Shaping a helical minibinder against a DUF4440 domain-containing protein

The surface to be covered on this DUF4440 domain-containing protein from Gammaproteobacteria is a stretch of β-strands rich in valine, leucine and isoleucine, bordered by loops that carry charged side chains. The binder has 79 residues and lays two helices across it.

Target sequence: MNHPISQQLHALHQAVNSNDAAALQQLYKDDAVLVDKPFISEHRDIHGALHEFKSRYMPEHVVSHGDEVVIEAGDTALVISKLYLNSKQAIDKMGCDYKKAIYVFRKSEGGEWQCAIDNFFGVDLIDYV

Starting binder sequence: GLGERLIQRILDEFIDRLERILRKYARRFKRDRKKGKKKRKKAFKRDQAEMRQEIEQLLDWLERRLDEAEREIARAERQ

Co-folded model of the target and the binder:
Amino acid sequence: MNHPISQQLHALHQAVNSNDAAALQQLYKDDAVLVDKPFISEHRDIHGALHEFKSRYMPEHVVSHGDEVVIEAGDTALVISKLYLNSKQAIDKMGCDYKKAIYVFRKSEGGEWQCAIDNFFGVDLIDYV
Amino acid sequence: GLGERLIQRILDEFIDRLERILRKYARRFKRDRKKGKKKRKKAFKRDQAEMRQEIEQLLDWLERRLDEAEREIARAERQ
């Protein structure tokens, strides 16, 4: 985790796992697009949207990432990574399963990378219930 | 530089196409939600599979385009 984008992605997932509203507000653009099952939506309340989604569909899961590919040009970065979505109880036993996640980051005027598009379940990794 | 501008154009096109896919399926999911419970589940699964296919095809396009761009940049830098 020595690329600035990888640091931001790690912080993003830690904030999701810990329901850290202040961190999420800083890590996402106000107008970020979130892809959530069964919807694809734009949310102004990023923390509320992520909290509701996680509480409803994956209350016992821990989100983590690995093997990021970062493609950066100017103030835009595309991140493709492995996304691990495992139950807290099964993490040590099943830690190989992953899905492809896609993020678009934009560099703010202050120089920080913020997430503008979060397709954190890639191709819709969680079945609709 | 010239290489950075080429990569930027590729990313811009990818992001534009990704956003169009997401908007298309956002509308489909909204219609699916209005269906009766039995039909809604089936429609969601179908639309999810189609969205997955389109995104995977777009990612394949991106990988090929970036490989081509890297070769173009390498050739230009040697000249």
């Amino acid at each position: 985790m020595n690329h600035p984008i990888s640091q931001q992605l790690h912080a993003l997932h830690q904030a999701v796992n810990s329901n850290d509203a202040a961190a999420l507000q800083q890590l996402y653009k106000d107008d970020a697009v979130l892809v959530d099952k069964p919807f694809i939506s734009e949310h102004r309340d990023i923390h509320g949207a992520l909290h509701e989604f996680k509480s409803r569909y994956m209350p016992e899961h821990v989100v983590s990432h690995g093997d990021e590919v970062v493609i950066e040009a100017g103030d835009t970065a595309l991140v493709i990574s492995k996304l691990y979505l495992n139950s807290k109880q099964a993490i040590d036993k099943m830690g190989c399963d992953y899905k492809k996640a896609i993020y678009v980051f934009r560099k703010s005027e202050g120089g920080e990378w913020q997430c503008a598009i979060d397709n954190f379940f890639g191709v819709d990794l969680i079945d609709y219930v | 530089g010239l290489g950075e501008r080429l990569i930027q154009r590729i990313l811009d096109e990818f992001i534009d196409r990704l956003e169009r896919i997401l908007r298309k399926y956002a509308r489909r999911f909204k219609r699916d939600r209005k269906k009766g419970k039995k039909k809604r589940k089936k429609a969601f699964k179908r639309d999810q599979a189609e969205m997955r296919q389109e995104i995977e095809q777009l990612l394949d396009w991106l990988e090929r385009r970036l490989d081509e761009a890297e070769r173009e940049i390498a050739r230009a830098e040697r000249q």

All structures and effects on binding described here are computed predictions, not laboratory measurements. Each mutant is built from and compared with the working design, the best sequence so far. Substitutions are always in the binder.

The first mutant combines Q8H, L11F and R40Y. In helix 1, Q8 rests on target A73 and L11 on target I71 and L78; R40 in helix 2 has no lasting partner. The triple mutation severely compromises predicted affinity. No reliable bound structure emerges, so crowding by the larger F11 is only a possible cause.

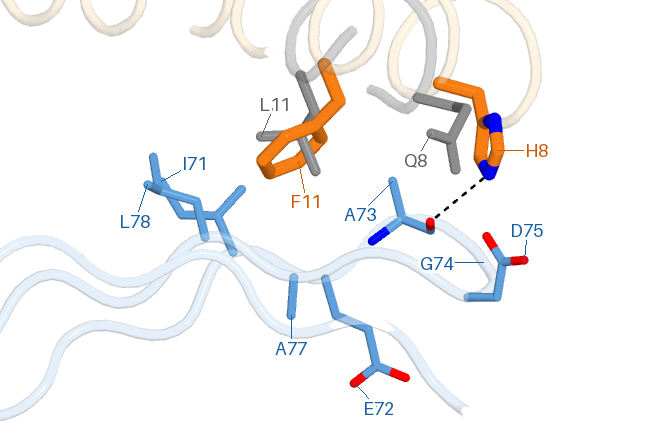
L11F and Q8H near target I71, A73 and L78, with old side chains in gray, new ones in orange and target residues in blue. Dashes in these pictures mark polar contacts in a single prediction; some don't hold up in repeat predictions, and the text doesn't count them.

Next come Q8N, A26W and R52Y, at positions that touch target A73, I40 and V123, respectively. This variant's predicted grip is looser than before. Its placement is uncertain, though tryptophan may be too large for the space alanine occupied.

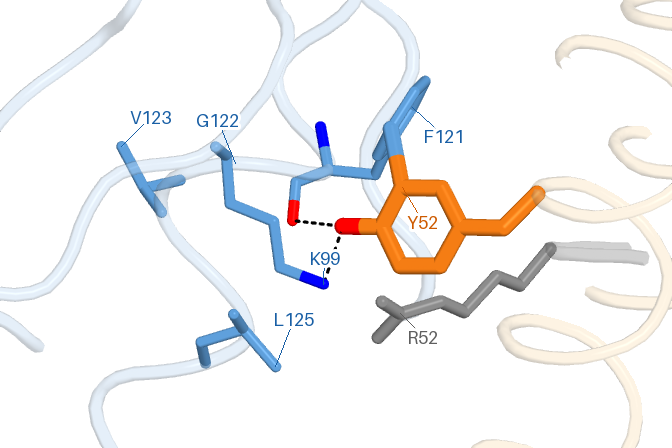
R52Y beside target F121, G122 and V123.

The third mutant carries I15V, F29L and M51V. I15 lies against target V104 and F29 against target P38, while M51 grazes target I40. By the model's reckoning, it is about as good a binder as the working design, which stays unchanged. V15 still reaches V104, whereas L29 and V51 lose touch, suggesting that those two contacts contribute little at this stage.

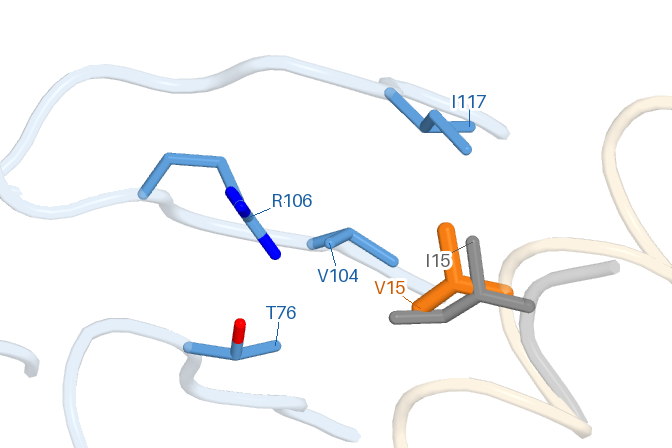
I15V among target T76, V104, R106 and I117.

Now consider Q8K, K45R and R52E. Q8 sits on target A73 and R52 on target V123, while K45 has no regular contact. Introducing these substitutions greatly raises predicted affinity, and all three enter the working design. K8 keeps A73, adds target T76 and forms a salt bridge with target D75, despite the nearby positive charge of target R106. E52 lies on target F121, binder Q48 gains target K37, and R45 remains free. The new charge pair and the reversed charge at position 52 may both help, but their effects are not separated.

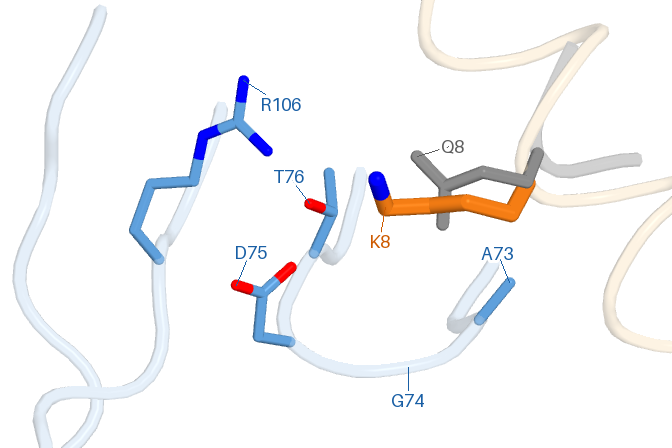
Q8K with target A73, D75, T76 and R106.

E4Y, I15K and L22F all fall in helix 1. E4 touches target A73 and hydrogen-bonds to the backbone of target G74; I15 and L22 cover target V104 and V35. If we introduce these substitutions, the model shows much looser binding. The complex cannot be placed reliably, but a lost hydrogen bond, a lysine against a nonpolar strand and extra bulk could each contribute.

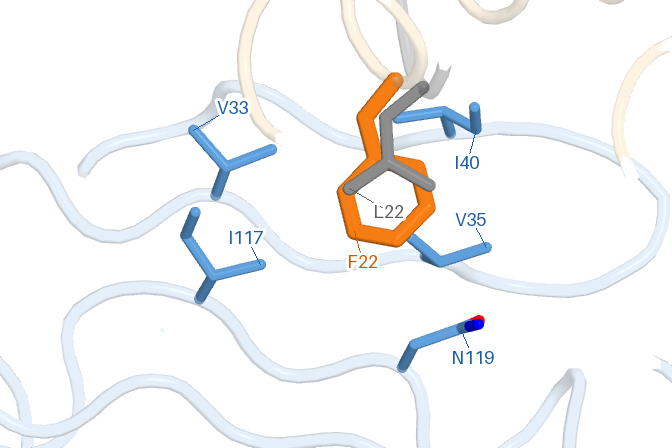
L22F near target V33, V35 and I40.

The sixth mutant has I15F, M51S and E52L. I15 contacts target V104, E52 contacts target F121, and M51 now has no stable partner. The mutation sharply compromises modelled affinity. With no dependable structure to inspect, we can only suspect that a ring fits poorly at position 15 or that the acid at 52 is missed.

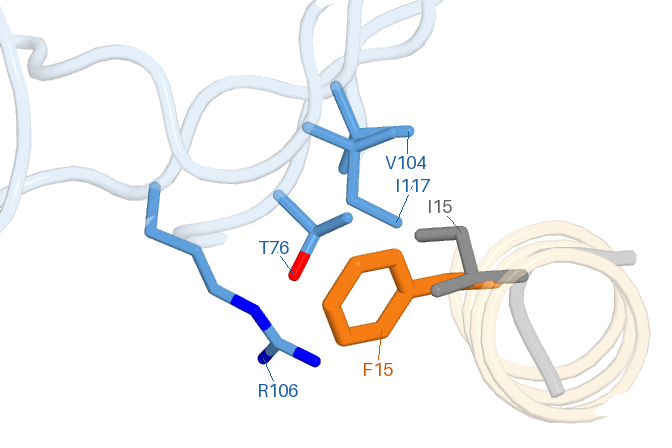
I15F facing target V104, R106 and I117.

E4R, F29H and F44L alter the residues that meet target A73 and G74, I40, and P38, respectively. The variant's computed grip is far looser than before. R4 loses the backbone hydrogen bond and only brushes A73, and L44 hardly reaches P38. H29 moves to target P38 and F39, and binder Q48 trades target K37 for P38. Weaker anchoring at both ends of the interface is a plausible explanation.

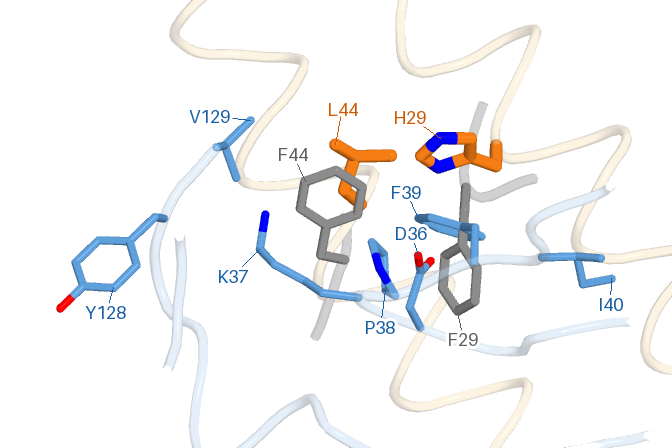
F29H and F44L around target K37, P38, F39 and I40.

Of the residues replaced by K30H, M51T and E56M, only E56 has a consistent contact, a salt bridge with target K100. By the model's reckoning, this variant is a weaker binder than the working design. None of the new side chains engages the target, and binder K8 and F44 lose their contacts with target D75 and P38. The missing salt bridges probably account for part of the decline.

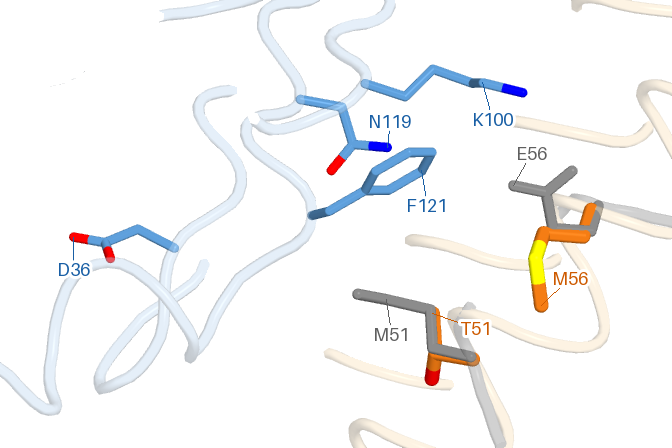
M51T and E56M near target D36, K100, N119 and F121.

The ninth mutant joins E4K, I15F and L66Q. The original residues meet target A73 and G74, V104, and I71, respectively. Introducing the three greatly lowers predicted affinity and leaves no trustworthy binding arrangement. A positive charge at 4 and a ring at 15 have both accompanied losses before, although neither is tested alone.

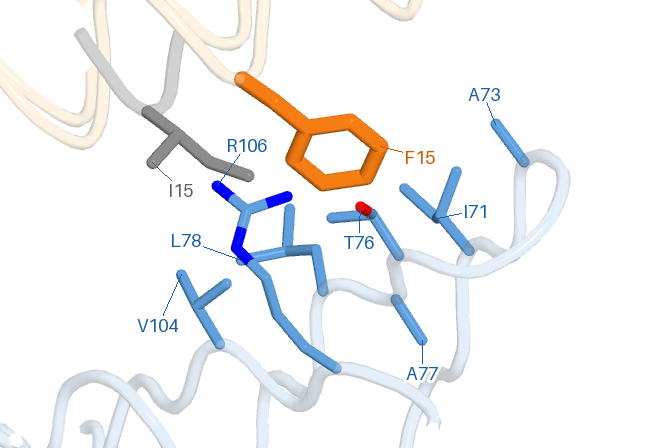
I15F near target T76, L78 and V104.

L11W, F14M and L66T share one nonpolar patch: L11 touches target I71 and L78, F14 touches L78, and L66 touches I71. If we make these substitutions, we see much looser binding in the prediction. The new contacts are uncertain, but enlarging one side chain while trimming its neighbours may spoil their combined fit.

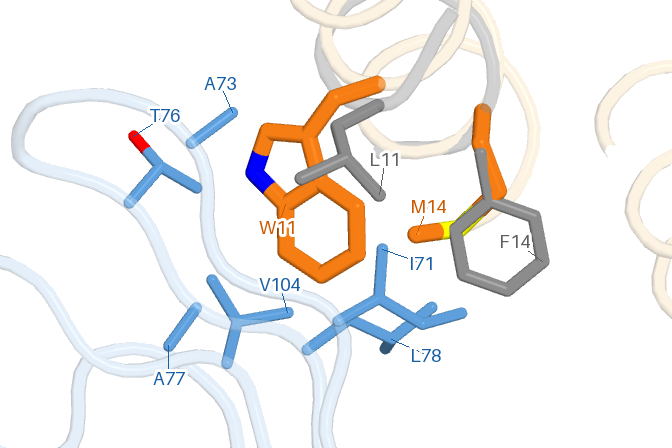
L11W and F14M, superimposed on the earlier design's pose, near target I71 and L78.

In the mutant with I7Y, A26F and R40M, the old I7 rests on target A73 and A26 on target I40, while R40 is unengaged. The mutation heavily compromises predicted affinity. Y7 only skims A73, F26 lies on target V33, and M40 grazes target V129. Binder E4 loses its contacts and K8 its salt bridge, as though the added rings displace helix 1.

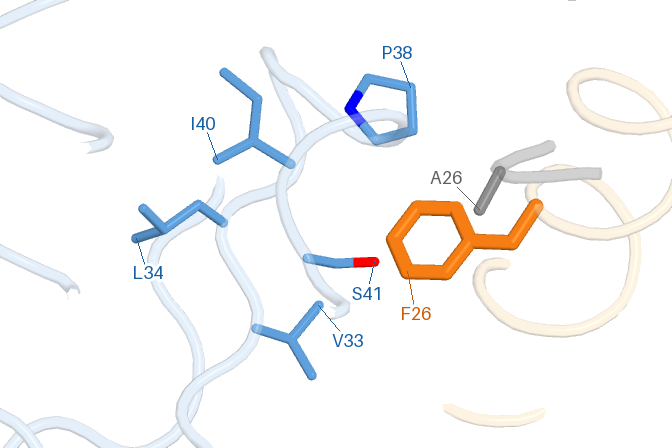
A26F beside target V33, P38 and I40.

The twelfth mutant carries I15T, A49E and I55E. I15 sits on target V104 and I55 on target F121; A49 has no regular partner. Its predicted grip is tighter than before, and it becomes the working design. E55 retains F121 while adding a salt bridge to target K37 and a hydrogen bond to target N119. T15 lightly touches target V104, R106 and I117, E49 stays free, and binder F14 and Q48 gain target I102 and V123. Glutamate at 55 seems the likeliest contributor, since its carbon chain can lie against a ring while its carboxylate pairs with polar neighbours.

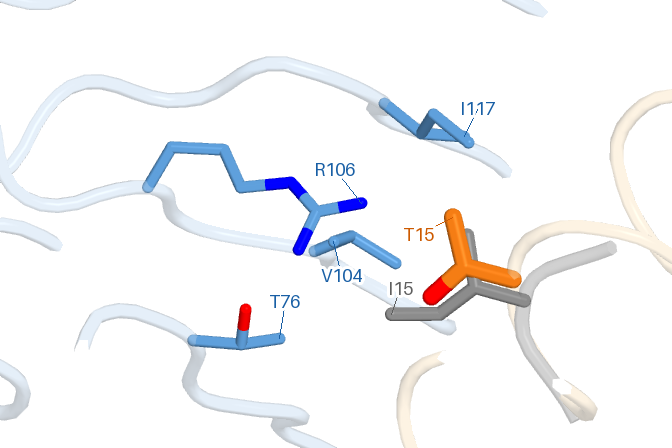
I15T among target T76, V104, R106 and I117.

F44L, Q48A and R65K lie in helix 2. F44 contacts target P38, I126 and V129. Q48 contacts target K37, V123 and I126 and hydrogen-bonds to the backbone of target G122, while R65 is free. The model rates this variant about as good a binder as the working design, so it is not adopted. L44 keeps all three partners, suggesting that an aromatic ring is unnecessary here. A48 gives up most of the glutamine's interactions, and the contacts do not explain why this costs so little.

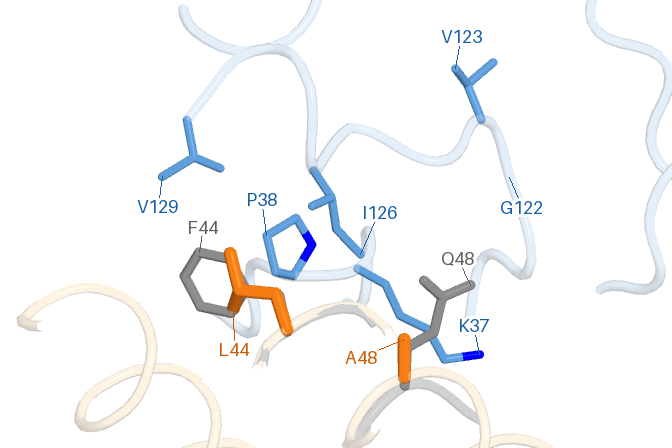
F44L and Q48A with target K37, P38, I126 and V129.

Next are I7H, R33W and M51D. I7 touches target A73, R33 hydrogen-bonds to the backbone of target P38, and M51 now leans on target K37. Introducing these substitutions lowers computed affinity. H7 scarcely reaches A73, and W33 and D51 hold no partner. Binder F44 loses target P38 and I126, and binder R45 loses a salt bridge it had acquired with target D127, so the disturbance appears to spread along helix 2.

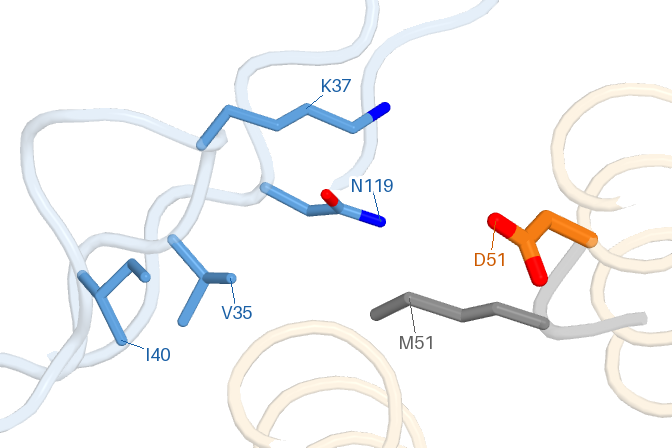
M51D near target V35, K37, I40 and N119.

I7M, A26F and K41E replace residues that touch target A73, touch target I40 and form a salt bridge with target D127, respectively. If we introduce them, we see far looser predicted binding. F26 reaches target V35 as well as I40, and helix 1 picks up other contacts, but M7 makes only glancing ones. E41 leaves D127, as does binder R45, and binder F44 and Q48 lose target I126. Repulsion between E41 and D127 may outweigh the added packing, and the bulk of F26 may also hurt.

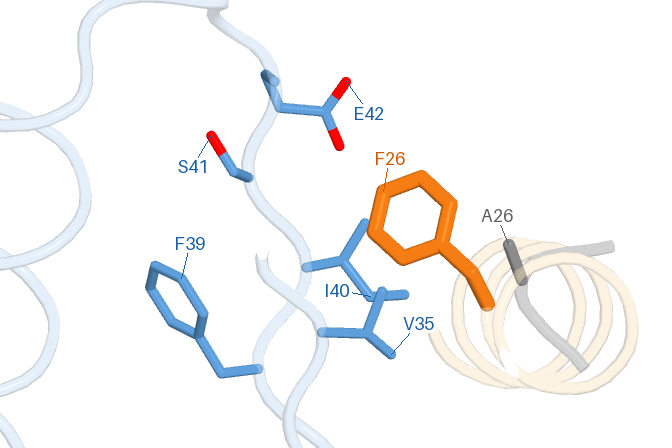
A26F beside target V35, F39 and I40.

The sixteenth mutant has L22V, F29L and R45K. L22 covers target V33 and V35, F29 covers target P38 and I40, and R45 meets target I126 and D127. The mutation compromises predicted affinity. V22 keeps only V35, L29 keeps only I40, and K45 disengages, while binder F44 and Q48 lose I126. Reduced reach is a likely cause; since F29L was tolerated in an earlier combination, the other two substitutions may matter more.

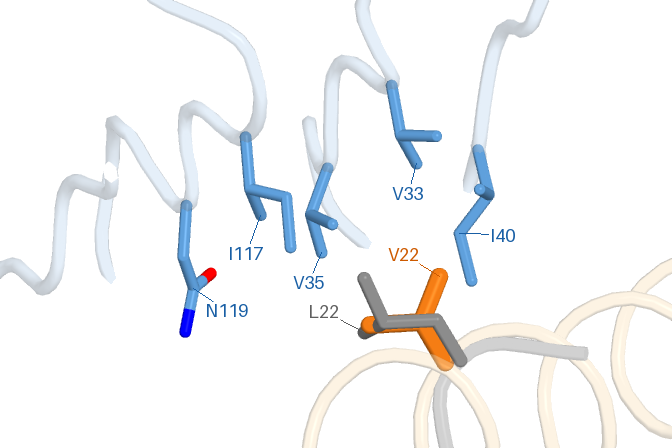
L22V near target V33, V35 and I40.

Now take K8Q, D16P and M51F. K8 touches target A73 and T76 and pairs with target D75, D16 is unengaged, and M51 lies on target K37. The variant's modelled grip is much looser than before. Q8 retains only A73, and F51 shifts to target V123. Binder D12 and R45 lose their salt bridges with target R106 and D127, and binder F29 loses target P38. Proline cannot donate a helical backbone hydrogen bond, so it may distort helix 1 even from outside the interface.

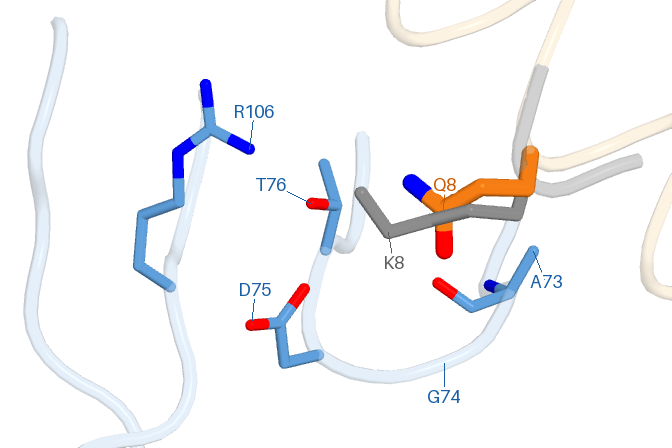
K8Q with target A73, D75, T76 and R106.

F14G, F44E and M51K replace three nonpolar residues. F14 rests on target L78 and I102, F44 on target P38, I126 and V129, and M51 on target K37. By the model's reckoning, this is a far weaker binder than the working design. No reliable complex results, but each change has a plausible cost: glycine removes packing and destabilizes helices, glutamate brings charge to a nonpolar patch, and lysine would face another lysine.

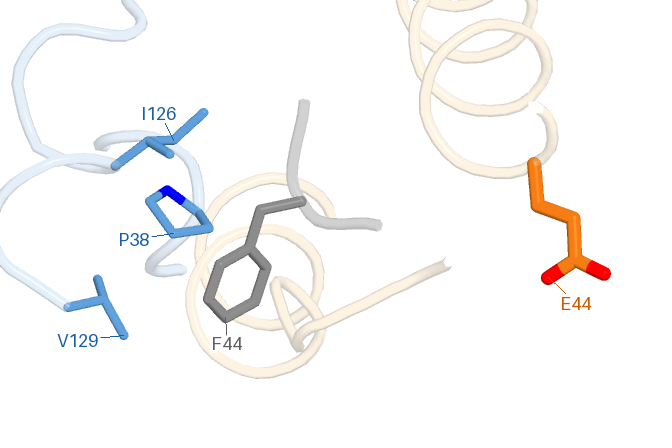
F44E, superimposed on the earlier design's pose, near target P38, I126 and V129.

The best design overall is the twelfth mutant, which carries Q8K, I15T, K45R, A49E, R52E and I55E. It is predicted to bind far better than the starting sequence, and its interface is modelled with confidence.

Final binder sequence: GLGERLIKRILDEFTDRLERILRKYARRFKRDRKKGKKKRKKAFRRDQEEMEQEEEQLLDWLERRLDEAEREIARAERQ

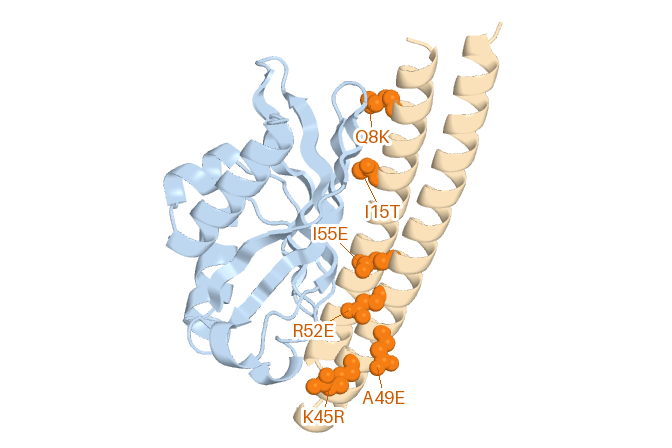
The final complex, with the target in pale blue, the binder in pale orange and side chains that differ from the start as orange spheres.

The predictions favor a nonpolar centre of well-matched size. Binder L11, F14, L18, L22 and L59 cover the target's strands, with a small A26 and a larger F29 over target I40. Position 44 suits a hydrophobic residue, phenylalanine or leucine, against target P38, I126 and V129. Position 15 accepts the compact β-branched residues isoleucine, valine and threonine.

Around that centre, they favor complementary charges: positive side chains at 8 for target D75 and at 41 and 45 for target D127, and acidic ones at 12 for target R106, at 52 and 55 for target K37, and at 56 for target K100. Binder E4 and R33 add hydrogen bonds to the backbone of the target's loops.

They disfavor large rings at 11, 15 and 26, charge reversal at 4 or 41, an acid at 44, and proline or glycine within helix 1. Because every substitution is made alongside others, these preferences remain inferences from combinations.